Biochemist: The target is a bacterial DUF7508 domain-containing protein: MAVRLEKSWIDLNISNVAKVAGHLGVYELANKNGEIVYIGVADATSNFGLREKLERELQHPRFGACRFRVEINMAYRTRHTELLQVYLYDQNKLPVGNEDTNPKTLGRLRPGGSIGQS

The starting minibinder is: SLEKKLKKLAKKLDKKLKGKTFKEVEKVLKKEKLEISSYDEPDEPPKKVRYEMVIEVGNRYISVLFNRKGKVLKVFAMENNVKMYKKQLKKYGQ

Computed backbone of the complex, before any changes:
């Protein structure tokens, strides 16, 4: 399976958020420049999962968030950590909305994977 | 209705995919032009389940449960809320 979330961006508005499934999974927010500003998760604490999370994001857009994308995934905690790890590997920093996450708690990218030697 | 069509598709896939591996399922789904959203070990797996694949059908979803031998155990149309989905997961995977 692809490690990076590569779905198309969707405009963060009322109409589009209403169509989001009420399931568990992960989501990403981007600004107008296509930069990821937050990587989030919908865990089992809500009945409407991702839709509920995105409704909250729509009400109070952070860091210029104007687009979103989702992945329905029942390994949501593991996948959320993985997306943060991949972003950190690619960008040498976490998204601005995730900067309070301790990078040491993320661990490594998937076992057996080689990041490559320089 | 869309709900009935989704359940009918899930029942068709349940019969067609039962006992198949991930690779075999992937081939069937390509022929059916169905998109896989995810395939992972669930964070809170039911007793009989090792992996769960989620298939995207429009803005609705179908779950494919794989047993601990990596073979399809059950396919079902996912309820569009977490509480009801959890009941489905218990029913089919415990």
């Amino acid at each position: 399976m692809a490690v990076r979330l590569e779905k198309s961006w969707i405009d963060l508005n009322i109409s589009n958020v209403a169509k989001v499934a009420g399931h568990l999974g992960v989501y990403e927010l981007a600004n107008k420049n296509g930069e990821i500003v937050y990587i989030g998760v919908a865990d089992a604490t809500s009945n409407f999962g991702l839709r509920e999370k995105l409704e909250r994001e729509l009400q109070h857009p952070r860091f210029g968030a104007c687009r979103f994308r989702v992945e329905i995934n029942m390994a949501y905690r593991t996948r959320h950590t993985e997306l943060l790890q991949v972003y950190l590997y690619d960008q040498n920093k976490l998204p601005v909305g995730n900067e309070d996450t301790n990078p040491k708690t993320l661990g490594r990218l998937r076992p057996g994977g080689s990041i490559g030697q320089s | 209705s869309l709900e009935k069509k989704l359940k009918k598709l899930a029942k068709k896939l349940d019969k067609k995919l039962k006992g198949k591996t991930f690779k075999e399922v992937e081939k069937v789904l390509k022929k059916e032009k169905l998109e896989i959203s995810s395939y992972d070990e669930p964070d809170e797996p039911p007793k009989k389940v090792r992996y769960e694949m989620v298939i995207e059908v429009g803005n609705r979803y179908i779950s494919v449960l794989f047993n601990r031998k990596g073979k399809v155990l059950k396919v079902f149309a996912m309820e569009n809320n977490v509480k009801m989905y959890k009941k489905q997961l218990k029913k089919y995977g415990q």

Structural biologist: All structures and binding outcomes here are computed predictions, not measurements.

Biochemist: The first variant has K27A, K33G and D40S. Neither lysine steadily touches the target, while D40 hydrogen-bonds to target N73 and rests against A75. How does it bind compared with the start?

Structural biologist: More weakly, the prediction says. S40 keeps the hydrogen bond but loses target A75, and A27 and G33 make no steady contact. The contacts don't single out a cause.

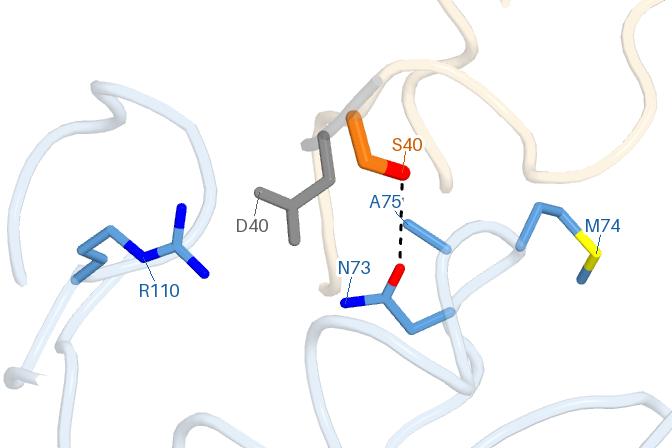
D40S, with the old side chain gray, the new one orange, and target N73, M74, A75 and R110 blue. The close-ups each come from a single predicted structure, whose polar contacts are dashed; the discussion ignores those that don't recur across predictions.

Biochemist: Take D40Q, D43E, E52F and V54L. D40 bonds to target N73, D43 to the target's M74–T78 stretch, and E52 and V54 touch its M74 and I72. Weaker or stronger?

Structural biologist: Far weaker, as modelled. E43 lacks aspartate's bonds to target Y76 and R77, and binder S37 and S38 lose theirs to the target's I72 backbone. The larger side chains may push the binder's first strand out of place.

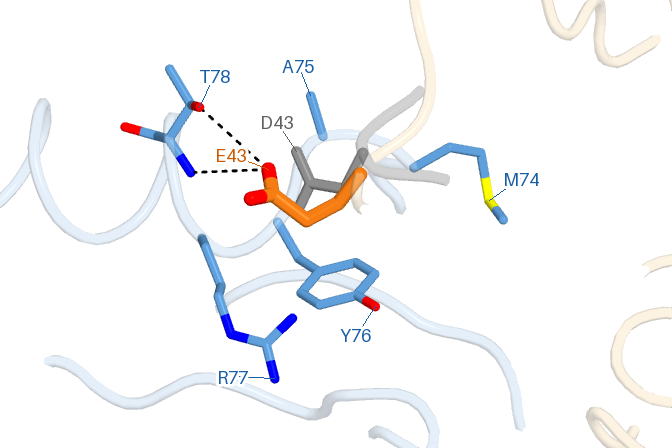
D43E beside target M74 through T78.

Biochemist: With N80D, M84K and L89Y, is binding less or more avid? Only N80 has a steady contact, a hydrogen bond to the target's G22 backbone.

Structural biologist: More avid in the prediction, so this becomes the running best. D80 keeps that bond, Y89 reaches target M74, and K84 makes no steady contact. An acid near target R51 may help, as may covering the methionine.

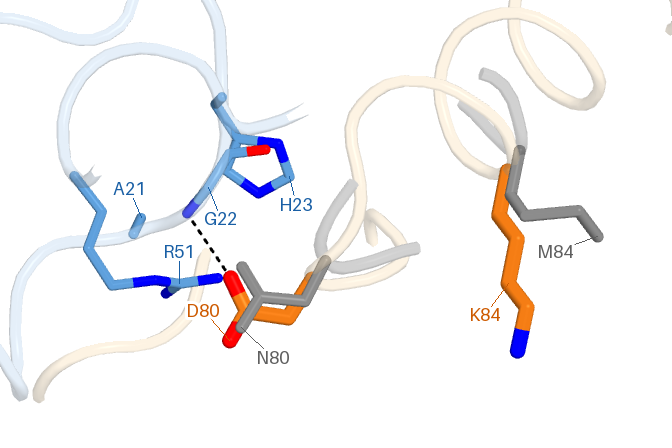
N80D and M84K with target A21, G22, H23 and R51.

Biochemist: Would D40G, Y61F, M78L and Y89L help engagement? On the target, D40 meets N73, A75 and R110, Y61 meets A21 and I72, M78 touches H23, and Y89 touches M74.

Structural biologist: No, predicted engagement hardly changes, so the running best stays. G40 only grazes target A75 and L89 loses contact, while F61 and L78 keep their predecessors' partners. Neither D40 nor Y89 seems essential.

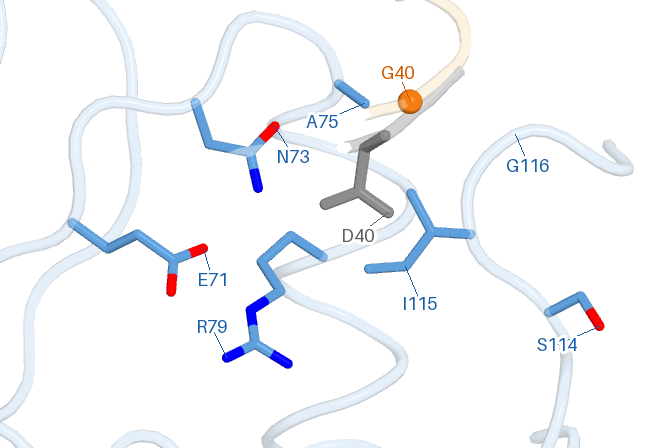
D40G with target residues including E71, N73 and A75.

Biochemist: Would S37E and E79P strengthen the grip? S37 hydrogen-bonds to target K7, and E79's backbone to target H23.

Structural biologist: Yes, predicted binding strengthens, and both are carried forward. E37 forms a salt bridge with target K7, displacing binder E56, lies against target E71 and I72, and bonds to the latter's backbone. P79 keeps its backbone bond. Glutamate may anchor the strand while proline stiffens the loop.

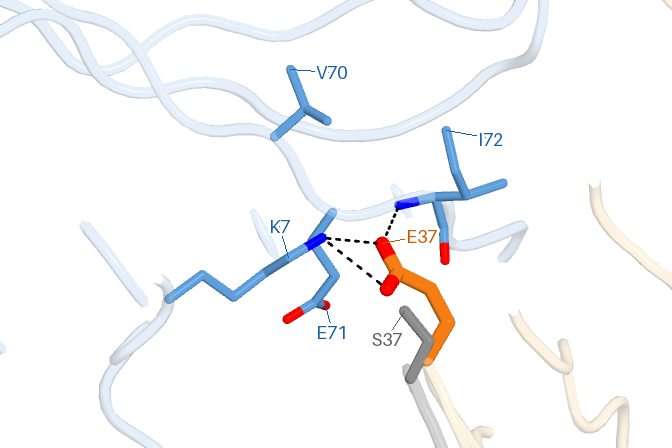
S37E beside target K7, V70, E71 and I72.

Biochemist: Describe binding with D40F, Y61I and D80T. D40 bonds to target N73, Y61 covers target A21, H23 and I72, and D80 bonds to target G22 and pairs with R51.

Structural biologist: It is predicted to be much weaker than the running best. F40 and T80 lose those polar links, I61 loses target A21, and binder D43 loses bonds to the target's M74 and Y76 backbone. A ring at 40 may disturb the neighbouring loop.

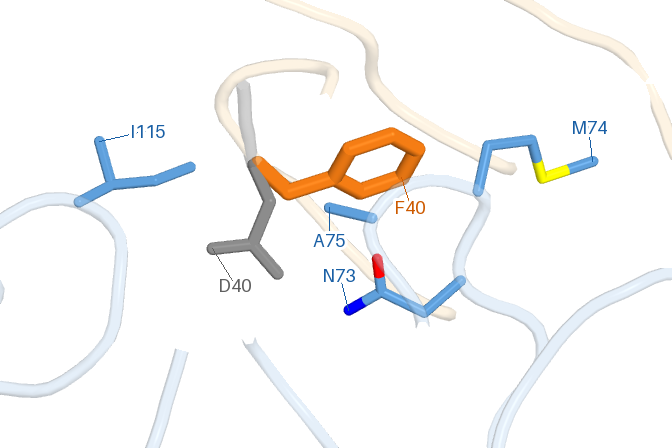
D40F beside target N73, M74, A75 and I115.

Biochemist: Next, I36Y and E37S. I36 brushes target M1, and E37 holds target K7 and I72. Weaker or stronger?

Structural biologist: Weaker, by prediction. Y36 still only brushes target M1, while S37 gives up the salt bridge and backbone bond. Binder E56 returns to target K7, apparently without making up for E37.

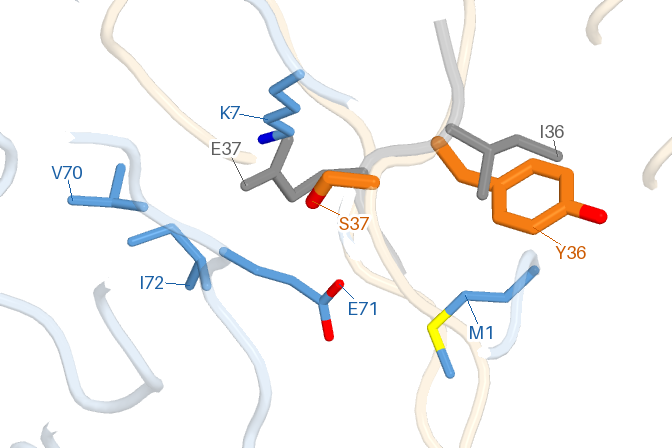
E37S and I36Y with target M1, K7, E71 and I72.

Biochemist: Does a variant with D40S, E52N, Y85F and K86L bind less or more avidly? D40 bonds to target N73 near E71, E52 and Y85 touch target M74, and K86 touches target A44.

Structural biologist: More avidly, as computed, making it the running best. S40 keeps the hydrogen bond, N52 and F85 stay on target M74, and L86 skims target L24 and A44. Less repulsion from target E71 might help, but D40S also appears in the first variant, so the cause is unclear.

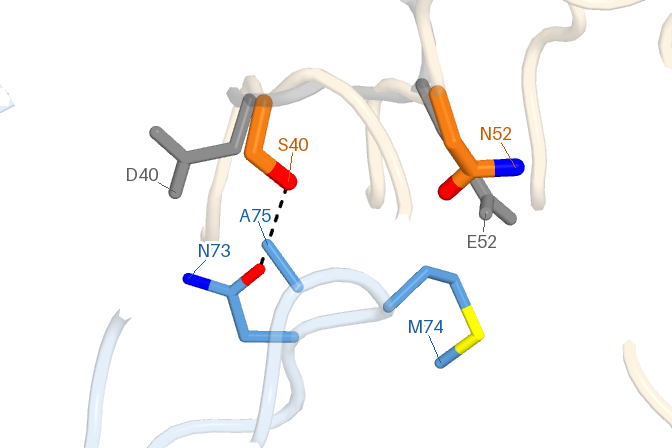
D40S and E52N beside target N73, M74 and A75.

Biochemist: Would you expect D43H, M78S and V82T to help? D43 bonds along target M74–T78, M78 touches target H23, and V82 nestles among target H23, L24 and N47.

Structural biologist: No, modelled engagement seems unaffected, and none is kept. H43 still bonds to the target's R77 and T78 backbone. T82, shaped like valine, keeps its neighbours and adds hydrogen bonds, perhaps offsetting S78's fainter contact.

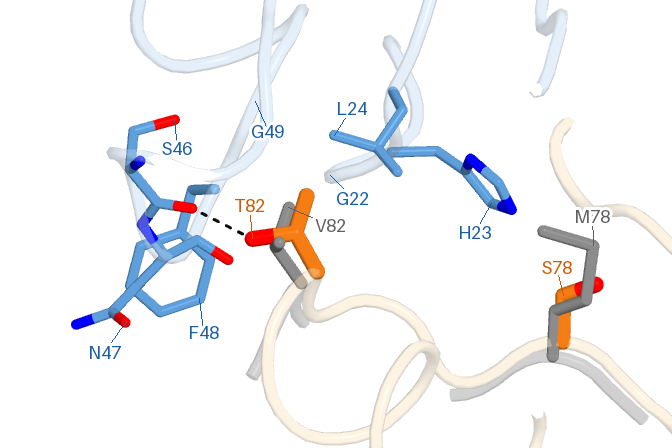
V82T and M78S with target G22 through L24 and S46 through G49.

Biochemist: Would M78I, V82D and Y89F tighten the grip? M78 and V82 share target H23, V82 also meets L24 and N47, and Y89 grazes target M74.

Structural biologist: No, the predicted grip weakens. I78 and D82 keep those contacts, D82 adds bonds to the target backbone, and F89 settles against target M74. The penalty may come from stripping water off a charge in the snug site at 82.

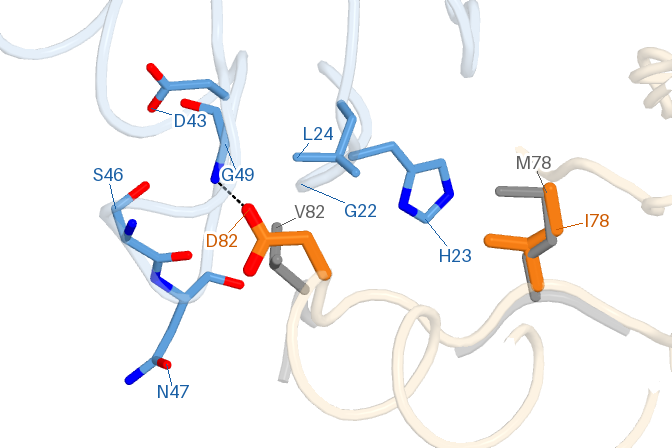
V82D and M78I with target residues including H23, L24, N47 and G49.

Biochemist: How does E37K with S38A and K83S compare? E37 pairs with target K7, E37 and S38 bond to the target's I72 backbone, and K83 to its A44 backbone.

Structural biologist: It is predicted to bind far more weakly. All those bonds disappear, and K37 puts a positive charge beside target K7. Repulsion probably compounds the loss of the strand's anchors.

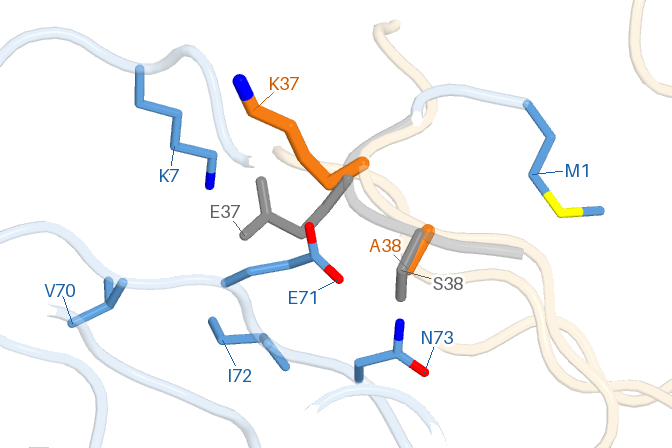
E37K and S38A with target residues including K7, I72 and N73.

Biochemist: Now S40W, N52M, Y61S and M78L. On the target, S40 bonds to N73, N52 touches M74, Y61 covers A21, H23 and I72, and M78 touches H23. Weaker or stronger?

Structural biologist: Weaker is the prediction. W40 touches more of the target but loses the hydrogen bond, and S61 only skims target I72. M52 and L78 keep their partners, so I suspect added bulk at 40 or lost coverage at 61.

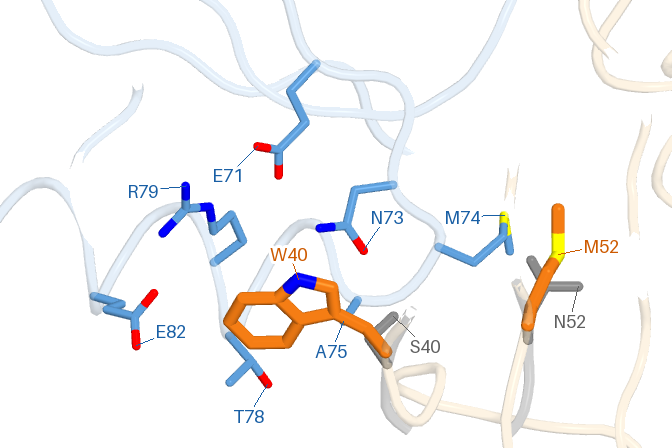
S40W and N52M with target residues including N73, M74, A75 and R79.

Biochemist: Is binding less or more avid with the reversions D80N and F85Y? D80 engages target G22 and R51, and F85 touches target M74.

Structural biologist: About equally avid, as modelled, so the running best stands. N80 keeps the bond to target G22 but not the salt bridge, and Y85 stays on target M74. That salt bridge therefore looks dispensable.

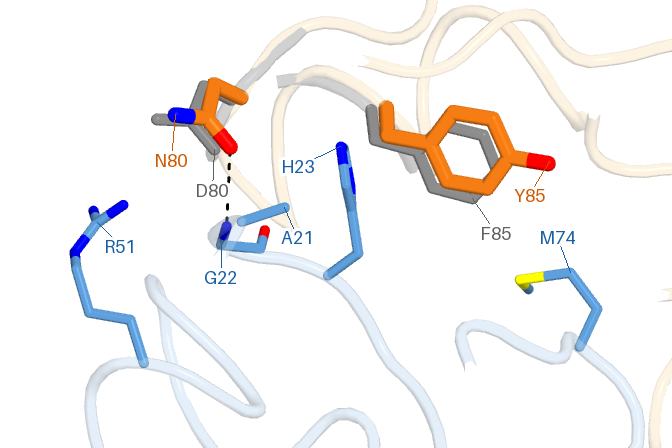
D80N and F85Y with target residues including G22, R51 and M74.

Biochemist: Would Y61R, K83I and F85H help? Y61 spans target A21, H23 and I72, K83 bonds to target A44, and F85 touches target M74.

Structural biologist: No, predicted engagement is much the same, and none is kept. R61 retains target H23 despite sitting near the positive K7, I83 meets target N47, and H85 retains M74. Arginine's long chain may partly stand in for the ring.

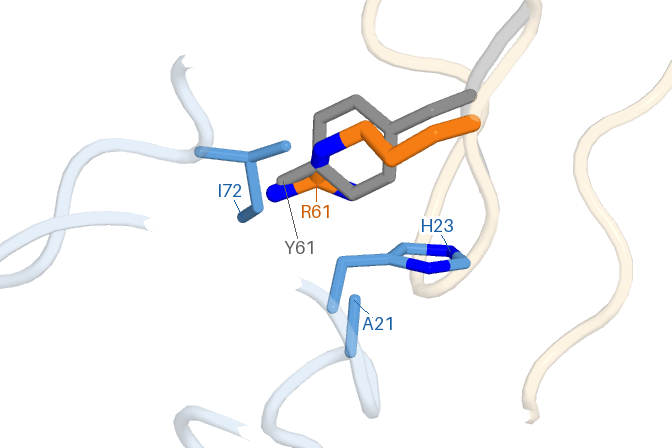
Y61R beside target A21, H23 and I72.

Biochemist: Would S40D and M78I strengthen the grip? S40 bonds to target N73, and M78 touches target H23.

Structural biologist: No, computed binding stays roughly where it is, and neither is kept. Both contacts persist. D40 gains a salt bridge to target R110 but sits near the target's acidic E71, effects that may cancel.

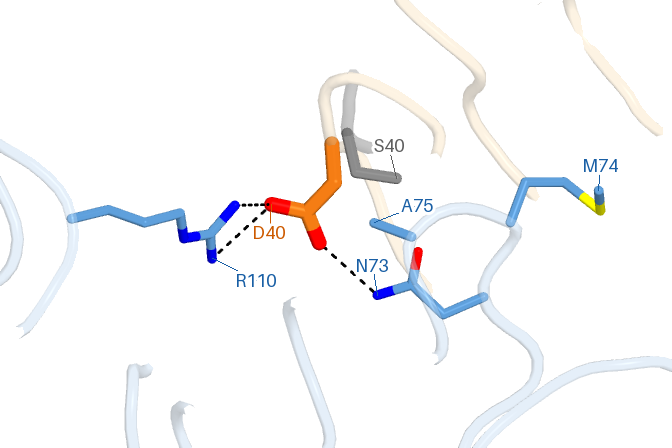
S40D with target N73, M74, A75 and R110.

Biochemist: Describe the variant with E37D and N52E. E37 pairs with target K7 and both bonds to and lies against I72. N52 touches target M74.

Structural biologist: It is expected to bind more weakly than the running best. D37 keeps the polar bonds but no longer lies against target I72, and E52 still touches M74. Aspartate may be too short, or a charge beside the methionine may be unwelcome.

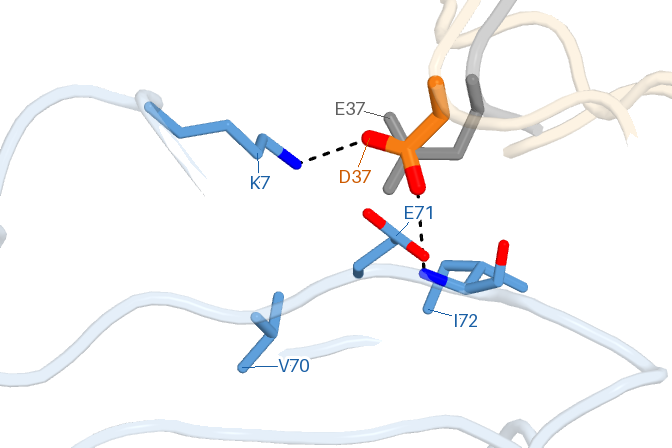
E37D beside target K7, V70, E71 and I72.

Biochemist: Consider S40M, D43I, N81T and K83V. The old residues meet target N73, M74–T78, F48 and A44, respectively. Weaker or stronger?

Structural biologist: Weaker, in the prediction. M40 loses its hydrogen bond, and I43 trades a whole network for simple contact with target R77. T81 retains target F48 and V83 shifts to N47. Isoleucine cannot bond to the backbone exposed at the start of the target's helix, which probably matters.

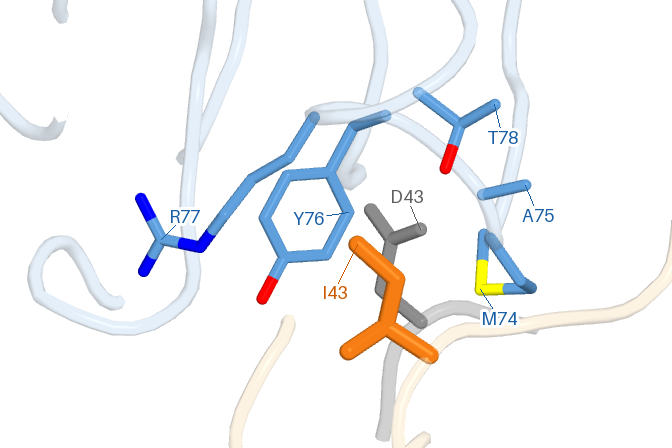
D43I beside target M74 through T78.

Biochemist: Do S38I, S40W and N81V make binding less or more avid? The serines bond to target I72 and N73, and N81 touches target F48.

Structural biologist: Less avid, as computed. V81 keeps its contact, but I38 and W40 exchange hydrogen bonds for surface contact. This strand seems to suit small polar residues at both positions.

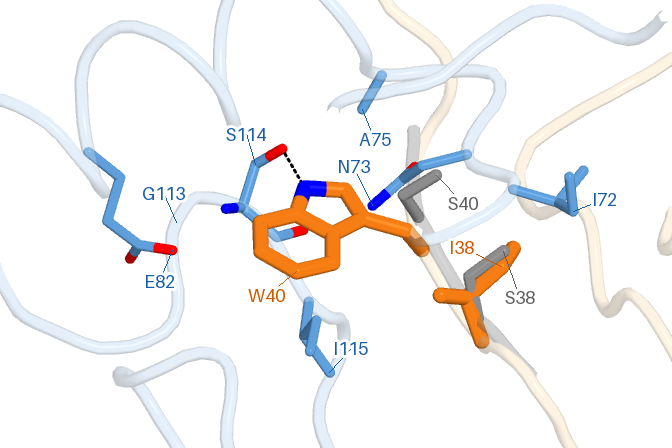
S40W and S38I with target residues including I72, N73 and A75.

Biochemist: Which design is best overall?

Structural biologist: The one carrying S37E, D40S, E52N, E79P, N80D, M84K, Y85F, K86L and L89Y. It is predicted to bind far better than the start, with a confidently modelled interface: SLEKKLKKLAKKLDKKLKGKTFKEVEKVLKKEKLEIESYSEPDEPPKKVRYNMVIEVGNRYISVLFNRKGKVLKVFAMPDNVKKFLKQYKKYGQ

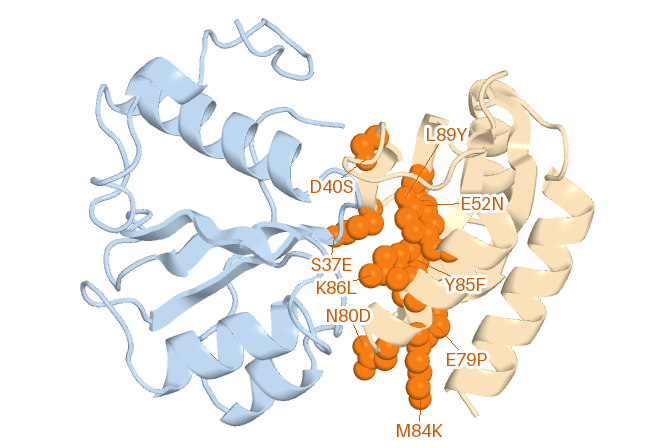
The final complex, with the target pale blue, the binder pale orange, and side chains that differ from the start as orange spheres.

Biochemist: What does this target want from a binder?

Structural biologist: The replacements come in groups, so individual preferences are inferences. Along the binder's first strand, the predictions favor glutamate at 37 to reach target K7 and I72, serine at 38 to bond to the target backbone, and something small at 40. Position 43 suits a hydrogen-bonding residue, aspartate or histidine, at the start of the target's Y76–T78 helix.

Around target H23, they favor an aromatic or long side chain at 61 and valine or threonine at 82, with aspartate or asparagine at 80 bonding to target G22. Several kinds of ring at 85 can cover target M74.

They disfavor a positive or shorter residue at 37, bulk at 40, purely hydrophobic residues at 38 or 43, a small one at 61, and an acid at 82.